User: The target is an MmcQ/YjbR family DNA-binding protein from Rhodobacterales.

Target sequence: MTQALEDHAGSLPGAWMVVQWMGAHVFKVGPGQKAKVFAIFADKTGRVTLKCKDAETAAFLIEIGAAEKAPHLPRGGWAAFSLKDVDEADLKERIETSYDAVRATLTKAAQADIPAR

Starting antibody Fv, numbered sequentially along each chain: VH: QVQLVQSGAEVKKPGASVKVSCKGSGYTFNFGFIHWVRQAPGQRLEWIGEIHPTNSQKKYNQKFKGRVTLTVDISASTAYMELSSLRSEDTAVYYCAREDDESIYEYGFHIWGQGTLVTVSS VL: DVVMTQSPLSLPVTPGEPASISCRSSQSLVDGDGFTDLNWYLQKPGQSPQLLIYGLSNRASGVPDRFSGSGSGTDFTLKISRVEAEDVGVYYCMQDFDYPFTFGQGTKVEIK

Predicted starting complex, target first:
């Protein structure tokens, strides 16, 4: 399951991965240092941290227990989802939502360099 | 404790090349971009480019593209900047720097090397 | 390239008094999530630059709270509430919004 989700994240246009934060697989979109994180896979927690459509959605999912508060992301809009308990198809959709939301925050120049999906 | 240590001053003739090293210590070298910045005497700071140690991503200031090459030796935790076809106006102090990658917001150059004076004279 | 313009270029100060440095960018530095990609550095005499403020208003670790950053999308201000003798040096604003990253001309702060 985790490998299929990471393969999916890495397949999105302009996506790339680095290992950060003591072994987390961190997926970014965009070129260079201006690339932005859209998915964080942390084996130690068994979760993937993703940006939701908006801050209200993230807060609601956390409130009802469908996701947990994202560590180290104080500006809301992020939630941590169980890799074990959430369906793979649902997680793929949430990865795409996070990617689209984050990609939209890049500069117009940076977005122009990334193929449409 | 956390520091970037650069190679020593260089004196070069026009047309030569220089390679400046930047060795990381006291932190995980592989997790963020290394930036290069120069400062000619009495002038503002000027960004040269950046390189990521593990994914080979590079960006160059177009002013220097074609003359500058950024590389990394991961096993030595060392970044290199090579500038070719040197001119007198390339006389400057060259710095390496990196952002803090302890948070998702990797902005600002939190750590700087001590600088390397490169003098180009005939 | 994004042009960064500082004023004043020279700022003589009296210790204990406030100081203010302006920086203007040729385009907005606000990205799509509302972050302002504007940083401030201090270069003390004979030293490497050191980061003071990142992302418009966030103080770097170890930077005293007498330093504060503020601004709009194109007009930015660094304030020192009470200047101290160790605050002398050249202050640079810098944008990391778009490549190539660019710096202002610098503002030399010195004791009068």
């Amino acid at each position: 399951m985790t490998q299929a989700l990471e393969d999916h994240a890495g397949s999105l246009p302009g996506a790339w991965m680095v290992v950060q934060w003591m072994g987390a697989h961190v997926f970014k979109v965009g070129p260079g240092q201006k690339a932005k994180v859209f998915a964080i896979f942390a084996d130690k927690t068994g979760r993937v941290t993703l940006k939701c459509k908006d801050a209200e959605t993230a807060a609601f999912l956390i409130e009802i227990g469908a996701a947990e508060k994202a560590p180290h992301l104080p500006r809301g809009g992020w939630a941590a989802f169980s890799l074990k308990d959430v369906d793979e198809a649902d997680l793929k959709e949430r990865i795409e939502t996070s990617y689209d939301a984050v990609r939209a925050t890049l500069t117009k120049a940076a977005q122009a360099d990334i193929p449409a999906r | 404790q956390v520091q970037l240590v650069q190679s020593g001053a260089e004196v070069k003739k026009p047309g030569a090349s220089v390679k400046v090293s930047c060795k990381g210590s006291g932190y995980t070298f592989n997790f963020g971009f290394i930036h290069w910045v120069r400062q000619a005497p009495g002038q503002r700071l000027e960004w040269i480019g950046e390189i990521h140690p593990t994914n080979s991503q590079k960006k160059y200031n177009q002013k220097f593209k074609g003359r500058v090459t950024l590389t990394v030796d991961i096993s030595a935790s060392t970044a290199y900047m090579e500038l070719s076809s040197l001119r007198s106006e390339d006389t400057a102090v060259y710095y390496c720097a990196r952002e803090d990658d302890e948070s998702i917001y990797e902005y600002g150059f939190h750590i700087w090397g001590q600088g390397t004076l490169v003098t180009v004279s005939s | 390239d994004v042009v960064m313009t500082q004023s004043p270029l020279s700022l003589p100060v009296t210790p204990g008094e406030p100081a203010s440095i302006s920086c203007r960018s040729s385009q907005s530095l606000v990205d799509g999530d509302g972050f302002t990609d504007l940083n401030w550095y201090l270069q003390k005499p004979g030293q490497s630059p050191q980061l003071l403020i990142y992302g418009l208003s966030n103080r770097a670790s170890g930077v005293p709270d007498r330093f504060s950053g503020s601004g709009s999308g194109t007009d930015f201000t660094l304030k020192i509430s009470r200047v101290e003798a160790e605050d002398v040096g050249v202050y640079y604003c810098m944008q990391d919004f778009d490549y190539p990253f660019t710096f202002g001309q610098g503002t030399k702060v010195e004791i009068k």

All structures and binding outcomes here are computed predictions, not measurements.

Take VL Gly32→Asp in CDR-L1, where the starting design has no reliable pose to show what glycine touches. Is this mutant predicted to retain, exceed or fall short of the starting binding?

Advisor: It falls short in the prediction, so the start remains the running best. The mutant also lacks a reliable pose, leaving no contacts to explain why.

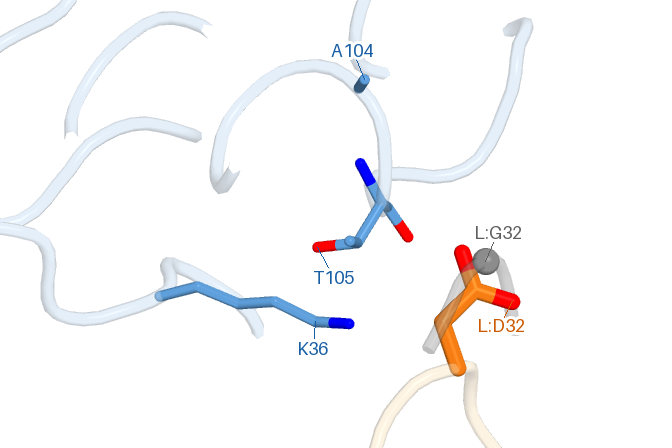
VL Gly32→Asp with target Lys36, Ala104 and Thr105, showing the old residue in gray, the new in orange and the target's in blue. The close-ups each come from a single predicted structure, whose polar contacts are dashed; the text counts only contacts that most of the models share.

User: Does VL Phe101→Leu in CDR-L3, where the original contacts are likewise unknown, improve predicted binding?

Advisor: No, it is a predicted regression, and phenylalanine stays. The antibody's placement is still too uncertain to suggest a cause.

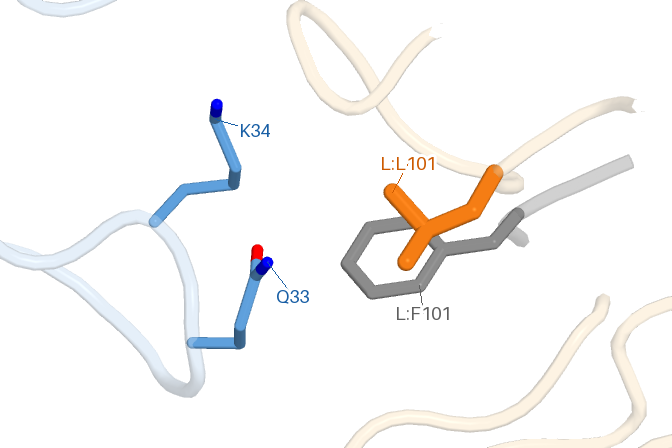
VL Phe101→Leu with target Gln33 and Lys34.

User: VL Phe35 in CDR-L1 has no assignable partners either. Would Phe35→Glu be a gain or a loss for modelled binding?

Advisor: A gain in the model, making this the running best. The complex now has a credible pose, with the glutamate against target Arg75. An acidic side chain probably suits that positive neighbor better than a phenyl ring does.

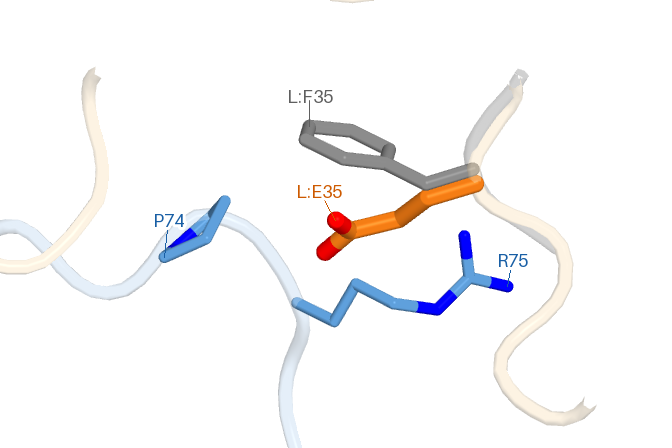
VL Phe35→Glu with target Pro74 and Arg75.

User: VH Tyr105 in CDR-H3 rests against target Leu73. Is the Tyr105→Phe mutant expected to bind more strongly or more weakly than the running best?

Advisor: Neither; predicted binding is about equal, so tyrosine stays. Phenylalanine touches target Val37, Ile40 and Leu73, while VH Ile104 gains target Val26 and VH Glu50 stops packing against target Gln33. The hydroxyl seems dispensable here, or the added hydrophobic contact offsets its loss.

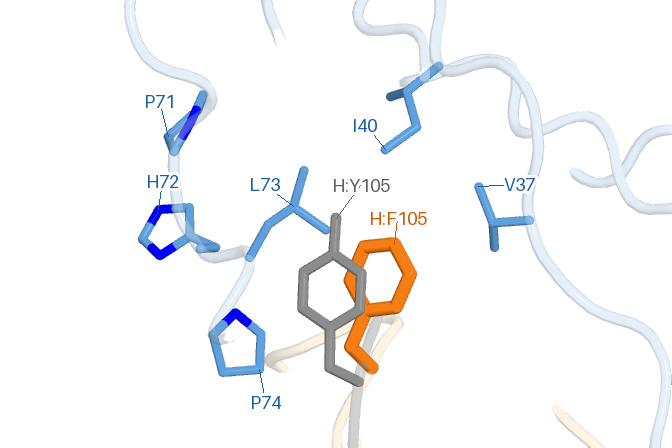
VH Tyr105→Phe with target Val37, Ile40, Leu73 and Pro74.

User: VH Glu102 in CDR-H3 grazes target Trp21. VL Tyr99 in CDR-L3 hydrogen-bonds to the target's Gln33 backbone and lies against its Lys34. Would the predictions prefer VH Glu102→Asp plus VL Tyr99→Leu over the running best?

Advisor: No, the running best is predicted to bind far better, and the mutant has no dependable pose. Leucine cannot make tyrosine's side-chain hydrogen bond, which may matter, but the two mutations' effects cannot be separated.

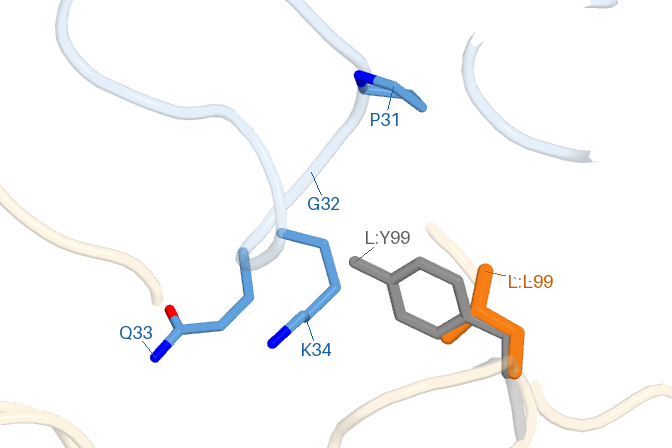
VL Tyr99→Leu, laid onto the earlier design's pose, with target Pro31, Gly32, Gln33 and Lys34.

User: VH His52 in CDR-H2 sits against target Trp16 and Val18. Does His52→Glu retain, exceed or fall short of the running best's computed binding?

Advisor: Computed binding falls far short, and histidine stays. The pose becomes uncertain, plausibly because a flexible, charged side chain replaces a ring on a hydrophobic patch of the target's strand.

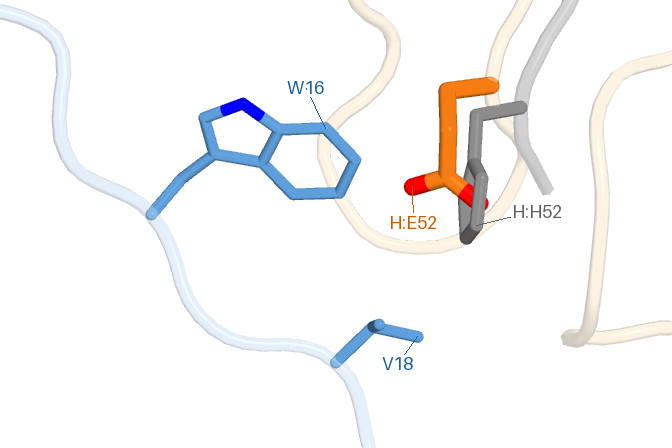
VH His52→Glu with target Trp16 and Val18.

User: VL Asp31 in CDR-L1 forms a salt bridge with target Lys36. Does Asp31→Asn improve predicted binding?

Advisor: No, it is a large predicted regression, with no trustworthy pose, so aspartate is kept. Asparagine is similar in size but neutral, which suggests that the charge facing target Lys36 is what counts.

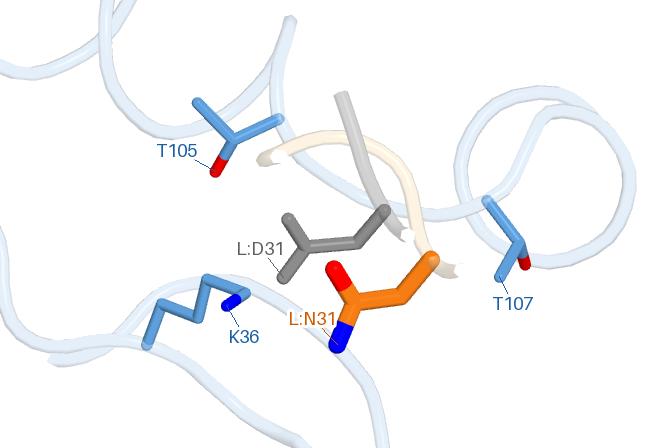
VL Asp31→Asn with target Lys36, Thr105 and Thr107.

User: VH Phe31 in CDR-H1 contacts target Val19 and Gln20, and its backbone hydrogen-bonds to the latter. Would Phe31→Trp be a gain or a loss?

Advisor: Neither one; modelled binding is about the same, and the running best stands. Tryptophan hydrogen-bonds to the target's Val19 backbone and leans on its Gln20 and Trp21. The larger ring apparently trades contacts along this strand without net benefit.

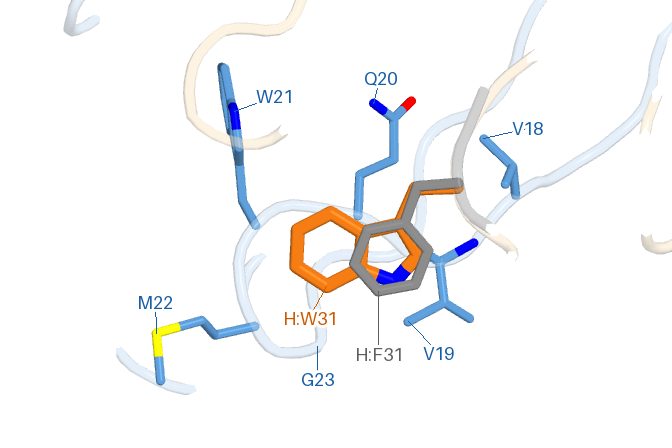
VH Phe31→Trp with target Val19, Gln20 and Trp21.

User: VH Glu99 in CDR-H3 hydrogen-bonds to target Gln33. Which better describes the Glu99→Pro mutant, a stronger or a weaker predicted binder?

Advisor: A far stronger predicted binder, and the new running best. Proline only brushes target Gln33. VH Phe31 gains contact with target Trp21 but loses its backbone bond to target Gln20, and VH Glu50 no longer packs against target Gln33. These contacts do not explain so large a gain. Proline may stiffen the loop in a useful shape, or remove a charge that is costly to bury.

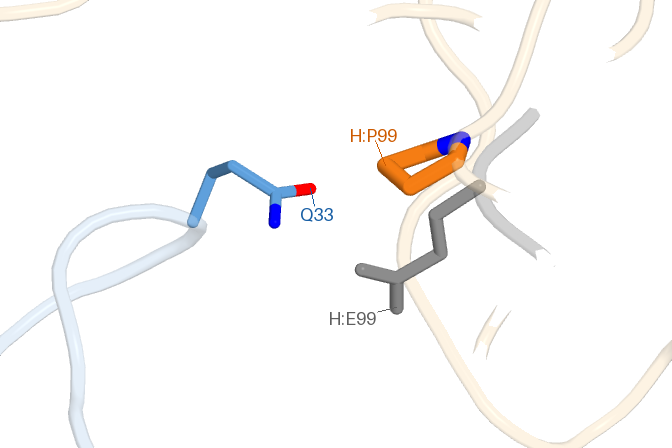
VH Glu99→Pro with target Gln33.

User: VH Phe33 in CDR-H1 touches target Trp16, Gly32 and Gln33. VH Tyr105 now meets target Pro74 and Arg75 and hydrogen-bonds to target Trp78. Would Phe33→Trp with Tyr105→Leu be preferred over the running best?

Advisor: No, the running best is expected to bind far better. Tryptophan keeps the same partners, but leucine finds no lasting contact. Target Trp21 loses its packing with VH Phe31 and its bond to the VH Asp101 backbone, and VL Phe101 parts from target Gln33. Losing the tyrosine ring may hurt, as may the extra bulk at VH position 33; neither is isolated.

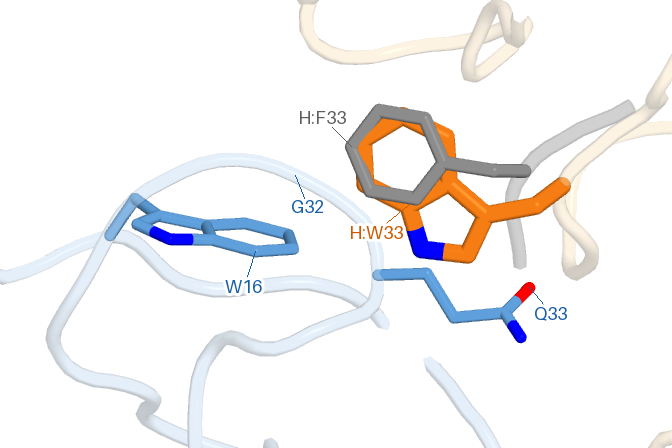
VH Phe33→Trp with target Trp16, Gly32 and Gln33.

User: VL Gly32 now shares a backbone-to-backbone hydrogen bond with target Thr105. Does Gly32→Val retain, exceed or fall short of the running best's predicted binding?

Advisor: It is predicted to fall far short, so glycine remains. Valine touches target Thr105 without that bond. VH Glu106 gains a salt bridge to target Lys28 and packing with target Gln33, but VH Phe31 loses target Trp21 and VL Phe101 loses target Gln33. Since aspartate also fares worse here, the loop probably needs glycine's small size or backbone freedom.

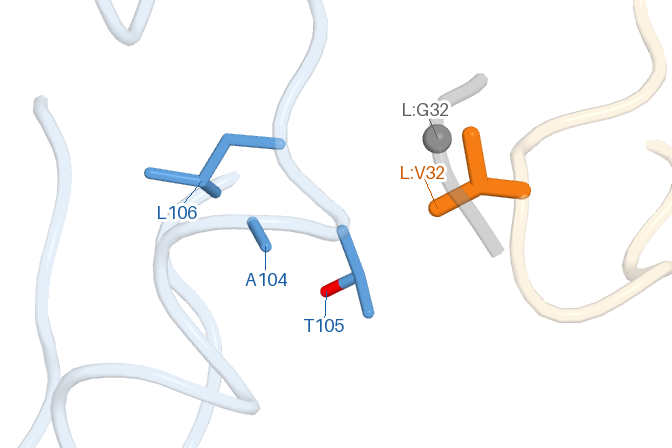
VL Gly32→Val with target Ala104, Thr105 and Leu106.

User: VL Asp37 in CDR-L1 makes a salt bridge with target Lys34. Is Asp37→Gly an improvement?

Advisor: No; computed binding is about unchanged, and aspartate stays. Glycine makes no persistent target contact, so this bridge seems to add little, perhaps because the attraction barely repays the cost of shedding water.

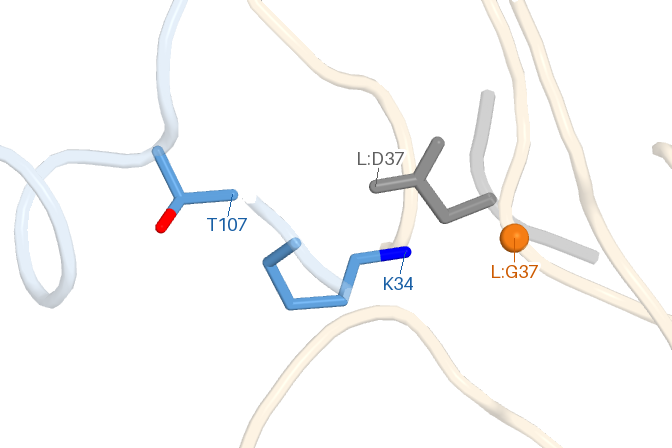
VL Asp37→Gly with target Lys34 and Thr107.

User: VH Phe31 now lies along target Val19, Gln20 and Trp21, and the backbone of VH Asp101 in CDR-H3 hydrogen-bonds to that tryptophan. Would Phe31→Glu with Asp101→Thr be a gain or a loss?

Advisor: A predicted gain, and both mutations enter the running best. Glutamate contacts target Gln20 and hydrogen-bonds to the target's Trp21 backbone, while threonine's backbone bonds to both residues. Better polar pairing along this strand may be responsible, though neither mutation can be credited alone.

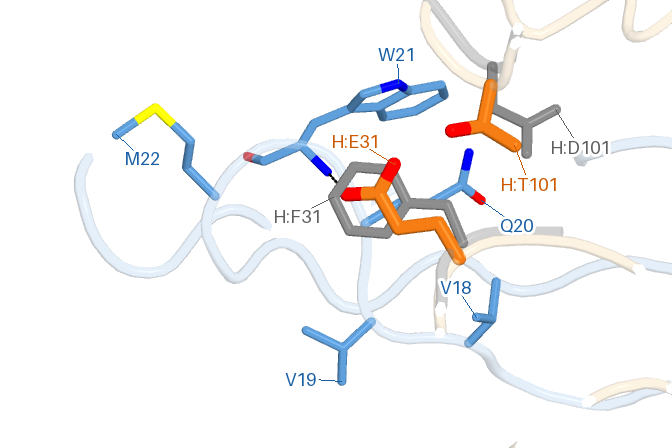
VH Phe31→Glu and VH Asp101→Thr with target Val19, Gln20 and Trp21.

User: VH Phe33 still touches target Trp16, Gly32 and Gln33, and VL Phe97 in CDR-L3 rests on target Thr107. Does VH Phe33→Trp with VL Phe97→Ser give a stronger or a weaker modelled binder?

Advisor: A weaker one in the model, so neither mutation is kept. Tryptophan holds the same partners, while serine only skims target Lys34 and Thr107. VH Pro99 gains packing with target Gln33, and VL Asp31 with target Thr107, but VH Glu102 loses its backbone bond to target Trp21 and VL Phe101 loses target Gln33. The cause could be the missing VL ring, crowding by tryptophan, or both.

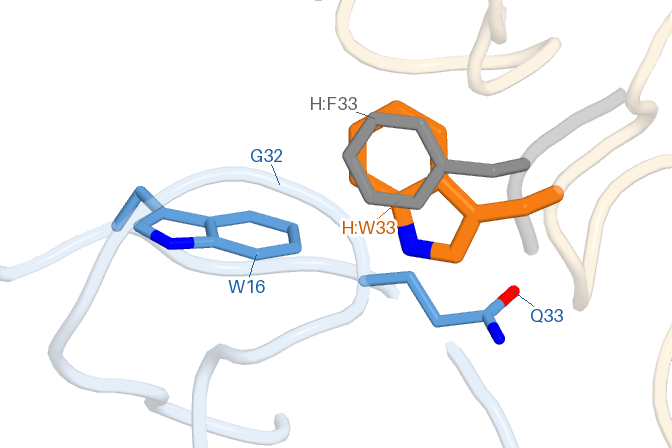
VH Phe33→Trp with target Trp16, Gly32 and Gln33.

User: Which design ranks highest overall?

Advisor: The one carrying VL Phe35→Glu with VH Phe31→Glu, Glu99→Pro and Asp101→Thr. It is predicted to bind far better than the start, with a confidently modelled interface.

Its sequence: VH: QVQLVQSGAEVKKPGASVKVSCKGSGYTFNEGFIHWVRQAPGQRLEWIGEIHPTNSQKKYNQKFKGRVTLTVDISASTAYMELSSLRSEDTAVYYCARPDTESIYEYGFHIWGQGTLVTVSS VL: DVVMTQSPLSLPVTPGEPASISCRSSQSLVDGDGETDLNWYLQKPGQSPQLLIYGLSNRASGVPDRFSGSGSGTDFTLKISRVEAEDVGVYYCMQDFDYPFTFGQGTKVEIK

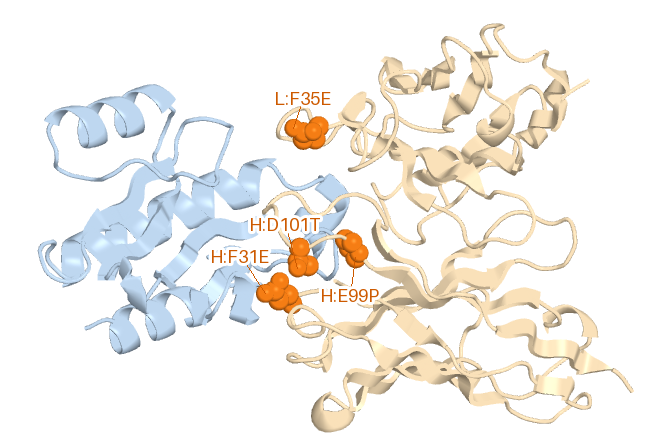
The whole final complex, with the target pale blue, the binder pale orange and side chains that differ from the start as orange spheres.

User: What does this target want from a binder?

Advisor: The predictions favor an acidic CDR-L1 facing the target's basic loops. VL Asp31 pairs with target Lys36, VL Glu35 with target Arg75, and VL Asp33 with both, while VL Gly32 bonds to the target's Thr105 backbone. The VL Asp37 bridge appears optional.

They also favor rings: VH His52 and Phe33 on target Trp16, VL Tyr99 and Phe101 at target Gln33 and Lys34, VL Phe97 on target Thr107, and tyrosine or phenylalanine at VH position 105, though several of these rest on paired mutations. Proline is preferred at VH position 99, and VH Glu31 with Thr101 suits target Gln20 and Trp21.

They argue against neutralizing VL Asp31, adding a side chain at VL Gly32, putting an acid at VH position 52, or swapping the contacting rings for leucine or serine. Tryptophan at VH position 33 is suspect too, though it never appears alone.